# A minibinder interface on a lumazine-binding domain protein

The target, a lumazine-binding domain protein from Promicromonosporaceae (possibly one domain of it): MVQAVVDAINDRDAELVAEMTTSGFHDHLEQTWLARGYLTDATIGATRDRAGPGTAYSEANTAAVNLTFTPEQADSSMTNGEPTTWSVLLVEQDGRWVVFDMGAG

The 80-residue starting minibinder: LPENLTPADARRIAREFKARIERVSDEEAALAIVEEVRQGARAAGSRELQANYLQLLVATRRSYKEWRRRKRRERGEPPD

Predicted starting complex, target first:
Amino acid sequence: MVQAVVDAINDRDAELVAEMTTSGFHDHLEQTWLARGYLTDATIGATRDRAGPGTAYSEANTAAVNLTFTPEQADSSMTNGEPTTWSVLLVEQDGRWVVFDMGAG
Amino acid sequence: LPENLTPADARRIAREFKARIERVSDEEAALAIVEEVRQGARAAGSRELQANYLQLLVATRRSYKEWRRRKRRERGEPPD
């Protein structure tokens, strides 16, 4: 799942990204990772069965996956060329898992 | 498409679907092949199965975009 999202972003395939994300997060990606920057050398790390408290969703239907990547050509919020580890947050909706957030924490 | 798509199945079917896309002459036919994969991903009953279908969808979308670029070149149109 997470690898597919990274691949779709790097391919600039907004329609495919929309298949794998909530509508709100897709809109965010349109302004960020779909507009510029690449997530290179992506490595999928540990999976947790709950994204933790404080999200818009019930913890029971969420998951968190570590994603390590090297940003390239990204905006000033990132240090291009420096390996970065983010959490990718997923929620199950109607029997399907979609990404609703992605970031350092 | 199999109900229990493995990663090996996904790679094999991606090659088969690429060949199918390369044989069609119009965009509607190419998109129908992509739609077969999208429907499989939407019907997946587990997180692992969904992931395998999404990898197949990524590969099949790439094949479609290559097909579209080739068709545009053949007609003398700009890419995308």

The site had a hydrophobic patch formed by target M1, A4, L16 and M20, with W97 nearby and acidic D7, D11, D13, E15 and E19 alongside. The binder's third helix laid A51, L54, Q55, L57 and V58 across the patch, met W97 with R47 and Q50, and reached the acidic edge with R61, R62 and K65. From its second helix, R38 and R42 paired with target E19.

All structures, and all judgments of whether binding rose or fell, were computed rather than measured. Each mutant was built from the best design so far and compared with it.

## 1. Q50→R + R62→K

Given Q50→R + R62→K, the binder was predicted to bind far worse. Binder Q50 had hydrogen-bonded to the backbone of target W97, and R62 had formed a salt bridge with target D11. The mutant could not be placed reliably, so its contacts were unknown. Arginine at 50 may have been repelled by target R96, while lysine at 62 kept the charge but shortened the reach.

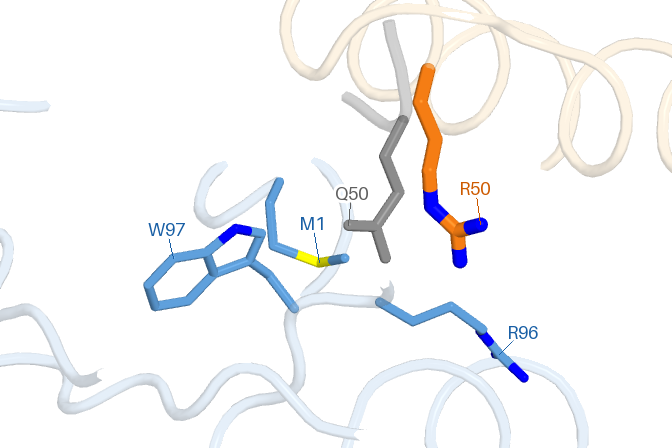
Q50→R beside target M1, R96 and W97, with old side chains gray, new ones orange and target residues blue in all close-ups. Dashes in these pictures mark polar contacts in a single prediction; the discussion ignores those that don't recur across predictions.

## 2. V58→A + P78→E

The V58→A + P78→E mutant was thought to be much less able to bind. Binder V58 had rested against target A4 and L16, whereas P78 lay in a loop without lasting target contact. No dependable complex emerged. A gap left by the smaller alanine was the likelier cause, though the edits were not separated.

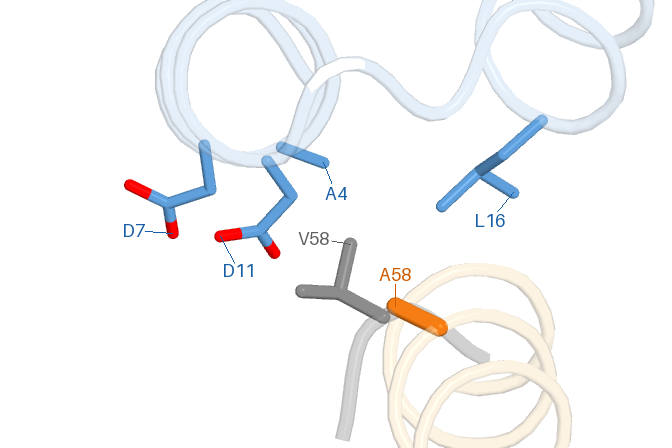
V58→A with target A4, D7, D11 and L16.

## 3. A44→L + R61→Q

For predicted binding, A44→L + R61→Q was strongly detrimental. Binder A44, in a loop, had only grazed target G95, but R61 had bridged target D13 and E15 while lying against L16. The new arrangement was uncertain; neutral glutamine could not have replaced either salt bridge.

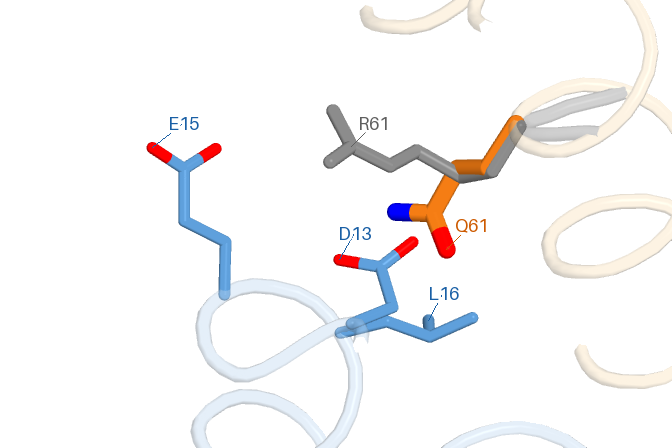
R61→Q, overlaid on the earlier pose, with target D13, E15 and L16.

## 4. R42→K + R47→L + Q50→Y + L54→K

After R42→K + R47→L + Q50→Y + L54→K, the computed affinity was far lower. The original residues had engaged target E19, D49, W97, M1 and M20, and the mutant found no convincing fit. Lysine at binder position 54 was one suspect, since it put a charge where leucine had met two methionines.

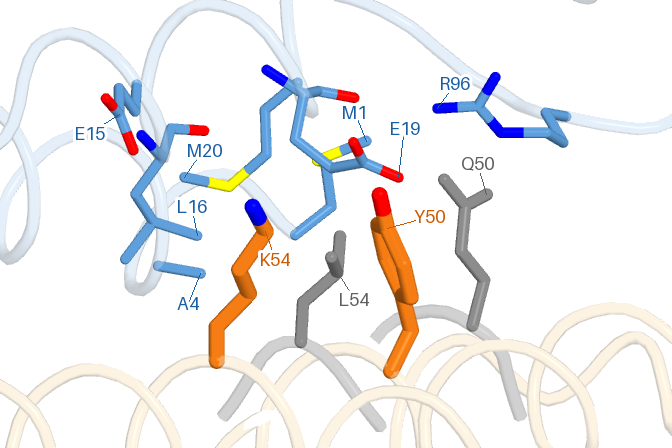
L54→K and Q50→Y, overlaid on the earlier pose, with target M1, A4, E15, L16, E19, M20 and R96.

## 5. A51→L + K65→H

With A51→L + K65→H, the binder was expected to bind far worse. Binder A51 had sat against target M1, and K65 had hydrogen-bonded to the backbone of target D11. The binding mode became unclear. Leucine may have crowded M1, and the shorter, mostly neutral histidine may have fallen short of the acidic edge.

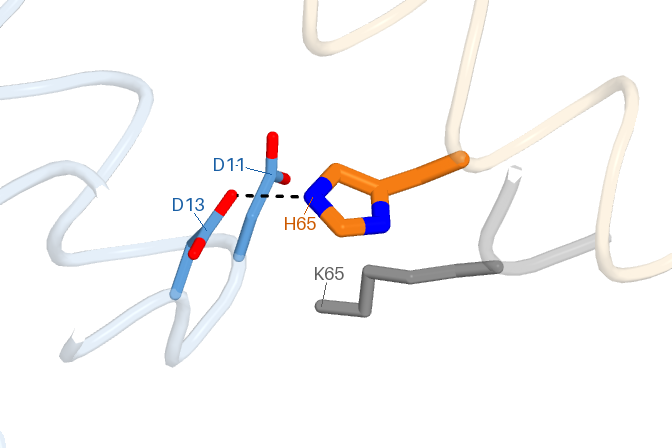
K65→H with target D11 and D13.

## 6. L54→I + R61→N

The L54→I + R61→N mutant was predicted to be a much poorer binder, with no trustworthy placement. Isoleucine kept binder position 54 hydrophobic, but branching near the backbone may have altered its fit against target M1 and M20. Asparagine lacked the charge with which R61 had held target D13 and E15.

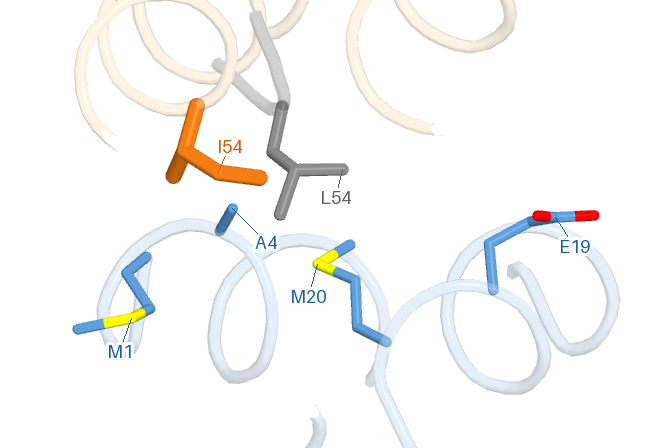
L54→I with target M1, A4, E19 and M20.

## 7. R38→N + R42→Y

As far as modelled binding went, R38→N + R42→Y was detrimental. Both binder arginines had formed salt bridges with target E19, and both replacements were neutral. The complex was poorly defined, but leaving E19 without either charged partner plausibly explained the loss.

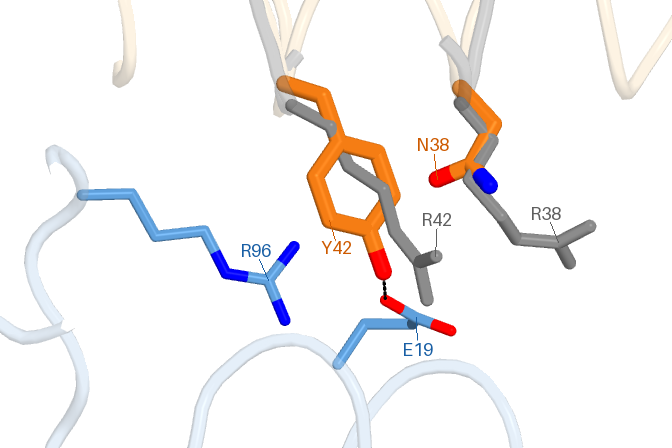
R42→Y and R38→N with target E19 and R96.

## 8. R38→K + R42→D + Q50→M + R61→Y

R38→K + R42→D + Q50→M + R61→Y sharply lowered the predicted affinity, leaving no credible pose. Lysine preserved the charge at binder 38, but aspartate at 42 would have repelled target E19. Methionine could not reproduce Q50's hydrogen bond to target W97, nor tyrosine R61's salt bridges. Any of these might have contributed.

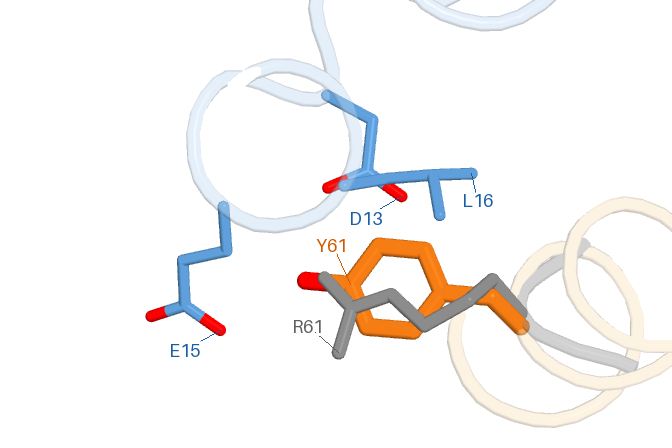
R61→Y, overlaid on the earlier pose, with target D13, E15 and L16.

## 9. R62→T + K65→L

Given R62→T + K65→L, the binder was judged likely to bind far worse. Both original residues had held target D11, one by its side chain and one by its backbone. The mutant's position was unresolved, and two uncharged replacements probably suited this acidic stretch poorly.

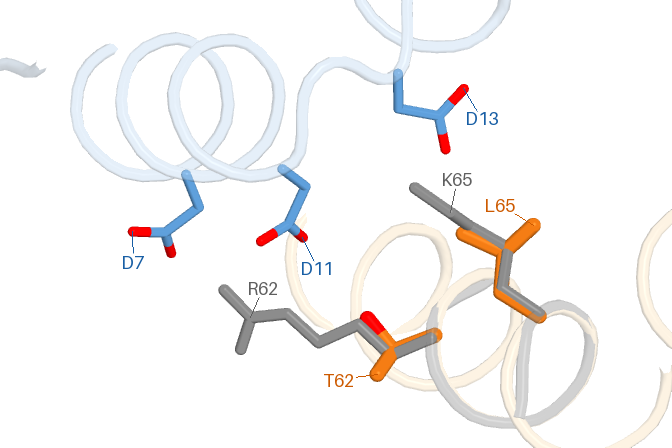
K65→L and R62→T, overlaid on the earlier pose, with target D7, D11 and D13.

## 10. R42→M + V58→A

The R42→M + V58→A mutant was thought to have much less ability to bind, and did not dock convincingly. Methionine removed the charge that had paired with target E19, while alanine offered less surface to target A4 and L16. This second loss involving V58→A suggested, without proving, that valine's bulk mattered.

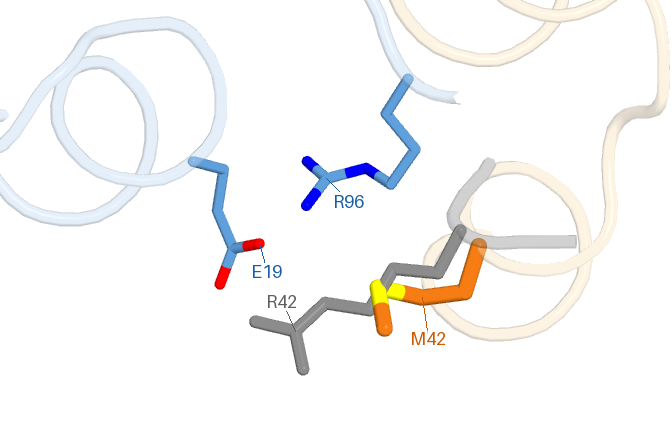
R42→M with target E19 and R96.

## 11. R38→N + Q50→E

In predicted binding, R38→N + Q50→E was very harmful, and no reliable contacts could be read. Asparagine gave up one bridge to target E19. Glutamate kept glutamine's shape but lacked its amide hydrogen-bond donor, which may have mattered at the backbone of target W97.

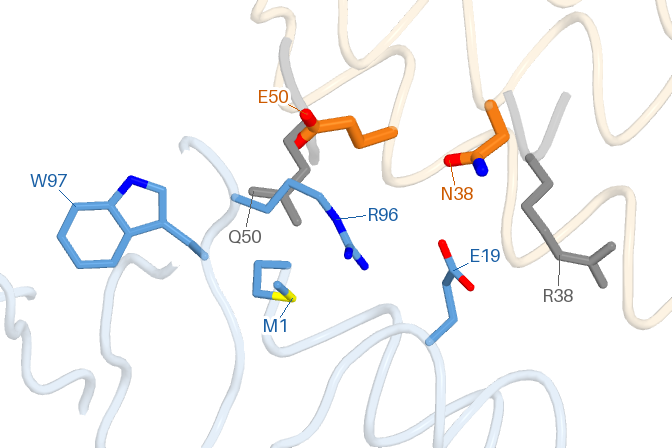
Q50→E and R38→N, overlaid on the earlier pose, with target M1, E19, R96 and W97.

## 12. Q50→N + A51→E + L57→I + R61→K

After Q50→N + A51→E + L57→I + R61→K, the expected affinity was far lower and the pose doubtful. Three edits were conservative, yet they shortened or reshaped side chains that had met target W97, L16, D13 and E15. The other put a charge against hydrophobic target M1. Their effects could not be disentangled.

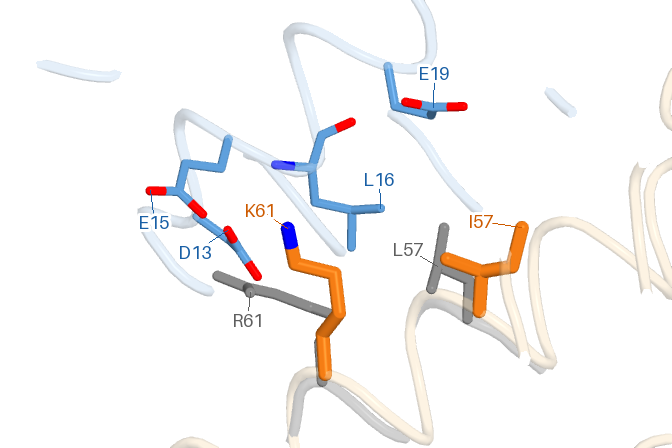
R61→K and L57→I, overlaid on the earlier pose, with target D13, E15, L16 and E19.

## 13. R38→A + A51→F + Q55→M + L57→V

With R38→A + A51→F + Q55→M + L57→V, the binder was predicted to bind far worse. These positions had touched target E19, M1, A4 and L16, respectively. No clear complex formed in the model. Phenylalanine may have been too large beside M1, and valine too short for L16. The starting design remained the best design so far.

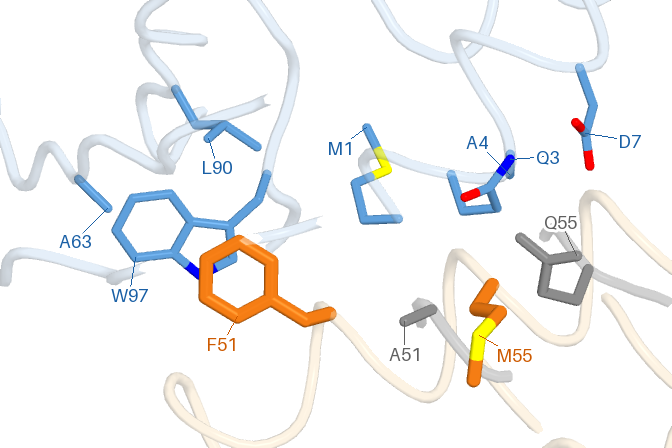
A51→F and Q55→M with target M1, Q3, A4, D7, A63, L90 and W97.

## 14. R47→Y + L54→F

The R47→Y + L54→F mutant was thought to be better able to bind. Binder Y47 gave up arginine's salt bridge with target D49, but kept contact with W97 and added M1. F54 retained target M1 and M20 and extended to L16 and E19.

Elsewhere, binder V58 gained contact with target D7, and R61 and K65 with D13. R38 and R42 no longer nestled against E19, though their salt bridges survived. The two rings probably covered the hydrophobic surface more fully, and both edits were carried forward.

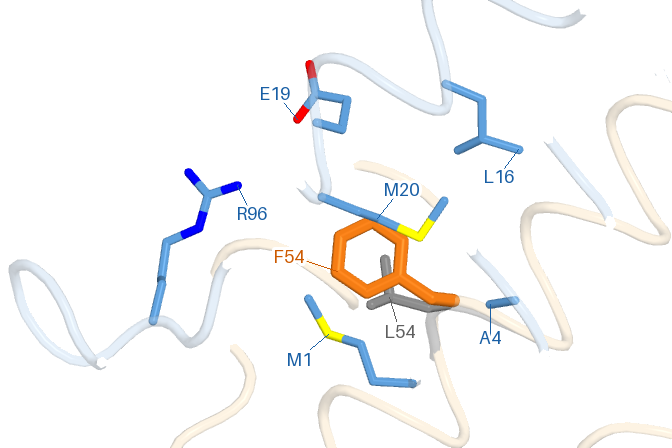
L54→F with target M1, A4, L16, E19, M20 and R96.

## 15. A29→E + R38→L

For computed binding, A29→E + R38→L was beneficial. Binder position 29 made no persistent target contact before or after. L38 exchanged a salt bridge with target E19 for close side-chain contact. With R42 still present, E19 apparently did not need a second charged partner, although a contribution from E29 could not be excluded. Both edits were kept.

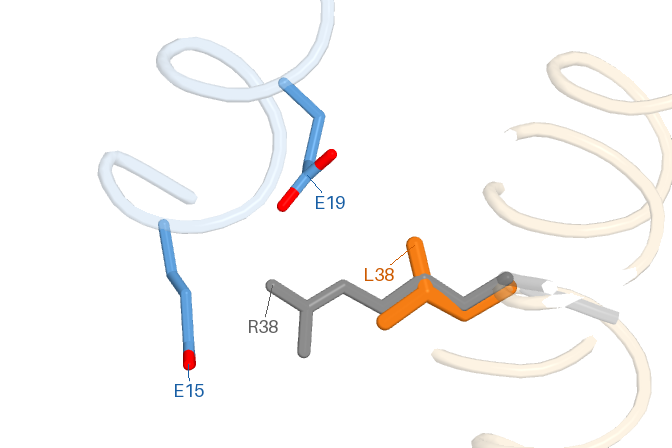
R38→L with target E15 and E19.

## 16. F54→L + R61→P

After F54→L + R61→P, the predicted affinity was far lower, with no believable placement. Leucine withdrew the ring that had spanned target M1, L16, E19 and M20. Proline removed the bridges to target D13 and E15 and probably distorted the binder's third helix. The mutant was discarded.

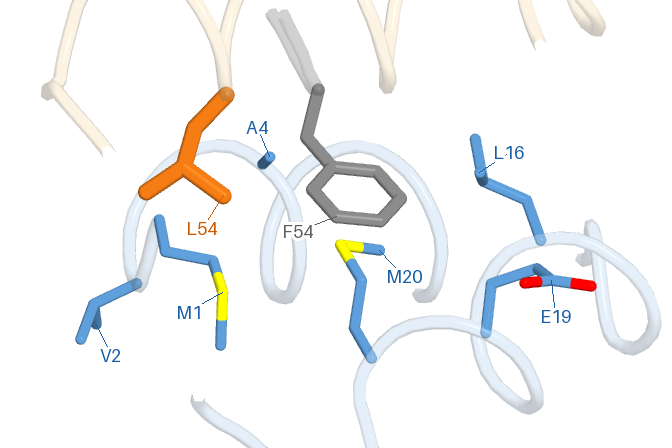
F54→L, overlaid on the earlier pose, with target M1, V2, A4, L16, E19 and M20.

## 17. R42→K + F54→M

Given R42→K + F54→M, the binder was expected to bind worse. Binder R42 had bridged target E19 and lain against R96, whereas lysine only brushed them. M54 kept target M1 and M20 but lost L16 and E19. Binder Q50 gained contact with target R96, while V58 lost D7. Both edits thinned the interface, which likely explained the decline, and neither was kept.

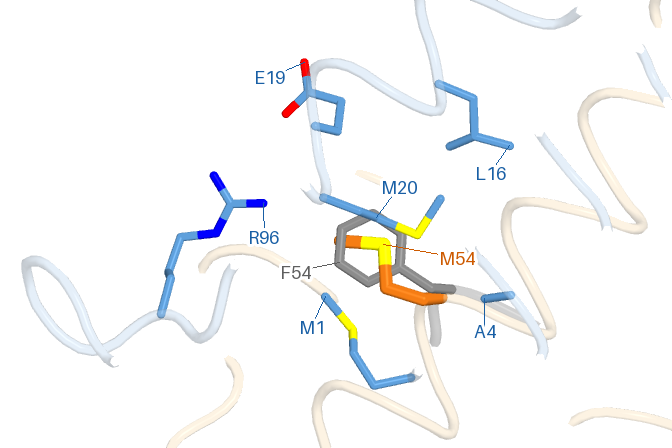
F54→M with target M1, A4, L16, E19, M20 and R96.

## 18. A51→G + K65→R + E66→R + E77→L

The A51→G + K65→R + E66→R + E77→L mutant was predicted to be a better binder. Binder K65 had by then been bridging target D13 alone; R65 bridged both D11 and D13 and lay against D11. G51 scarcely reached target M1, and binder F54 lost its M1 contact. Positions 66 and 77 had no stable target contacts in either design.

The added salt bridge was the most visible explanation, and two fewer glutamates may have helped against an acidic target, but no edit was isolated. All four were kept.

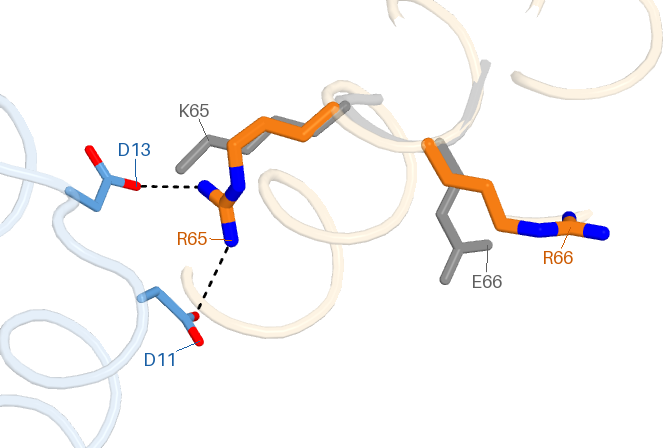
K65→R and E66→R with target D11 and D13.

## What the predictions favored

Mutant 18 was the best design overall, with a confidently modelled interface and predicted binding far better than the start. It carried A29→E + R38→L + R47→Y + A51→G + L54→F + K65→R + E66→R + E77→L.

Final sequence: LPENLTPADARRIAREFKARIERVSDEEEALAIVEEVLQGARAAGSYELQGNYFQLLVATRRSYRRWRRRKRRERGLPPD

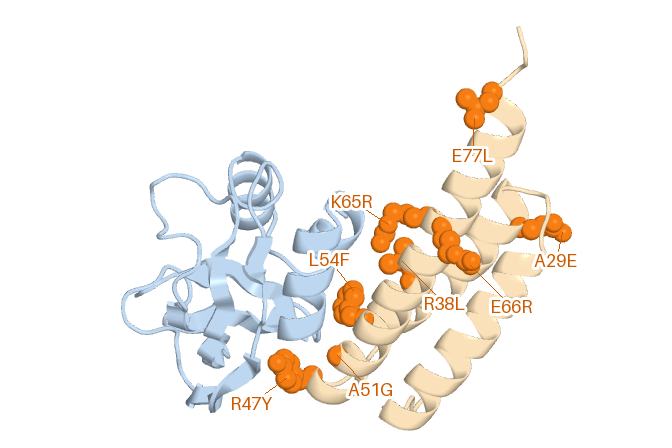
The final complex, with the target pale blue, the binder pale orange and side chains that differ from the start as orange spheres.

Every mutant combined edits, so preferences at single positions were inferences. The predictions favored aromatic residues at binder 47, against target M1 and W97, and at 54, against target L16, E19 and M20. Binder L57 and V58 completed the cover over target L16, with V58 and Q55 meeting A4. Position 51 appeared to need a small residue, and glutamine at 50 kept its hydrogen bond to the target W97 backbone.

Along the acidic edge, the predictions favored arginine at binder 42 for target E19, at 61 for D13 and E15, at 62 for D11, and at 65 for D11 and D13. Leucine suited position 38 while R42 supplied the charge.

The changes to avoid, each seen only in mutants predicted to bind worse, were replacing Q50, R42, R61 or R62 (even lysine for arginine), enlarging 51, trimming or reshaping 57 and 58, putting a charge at 54 or giving up its ring, and removing the positive charge at 65.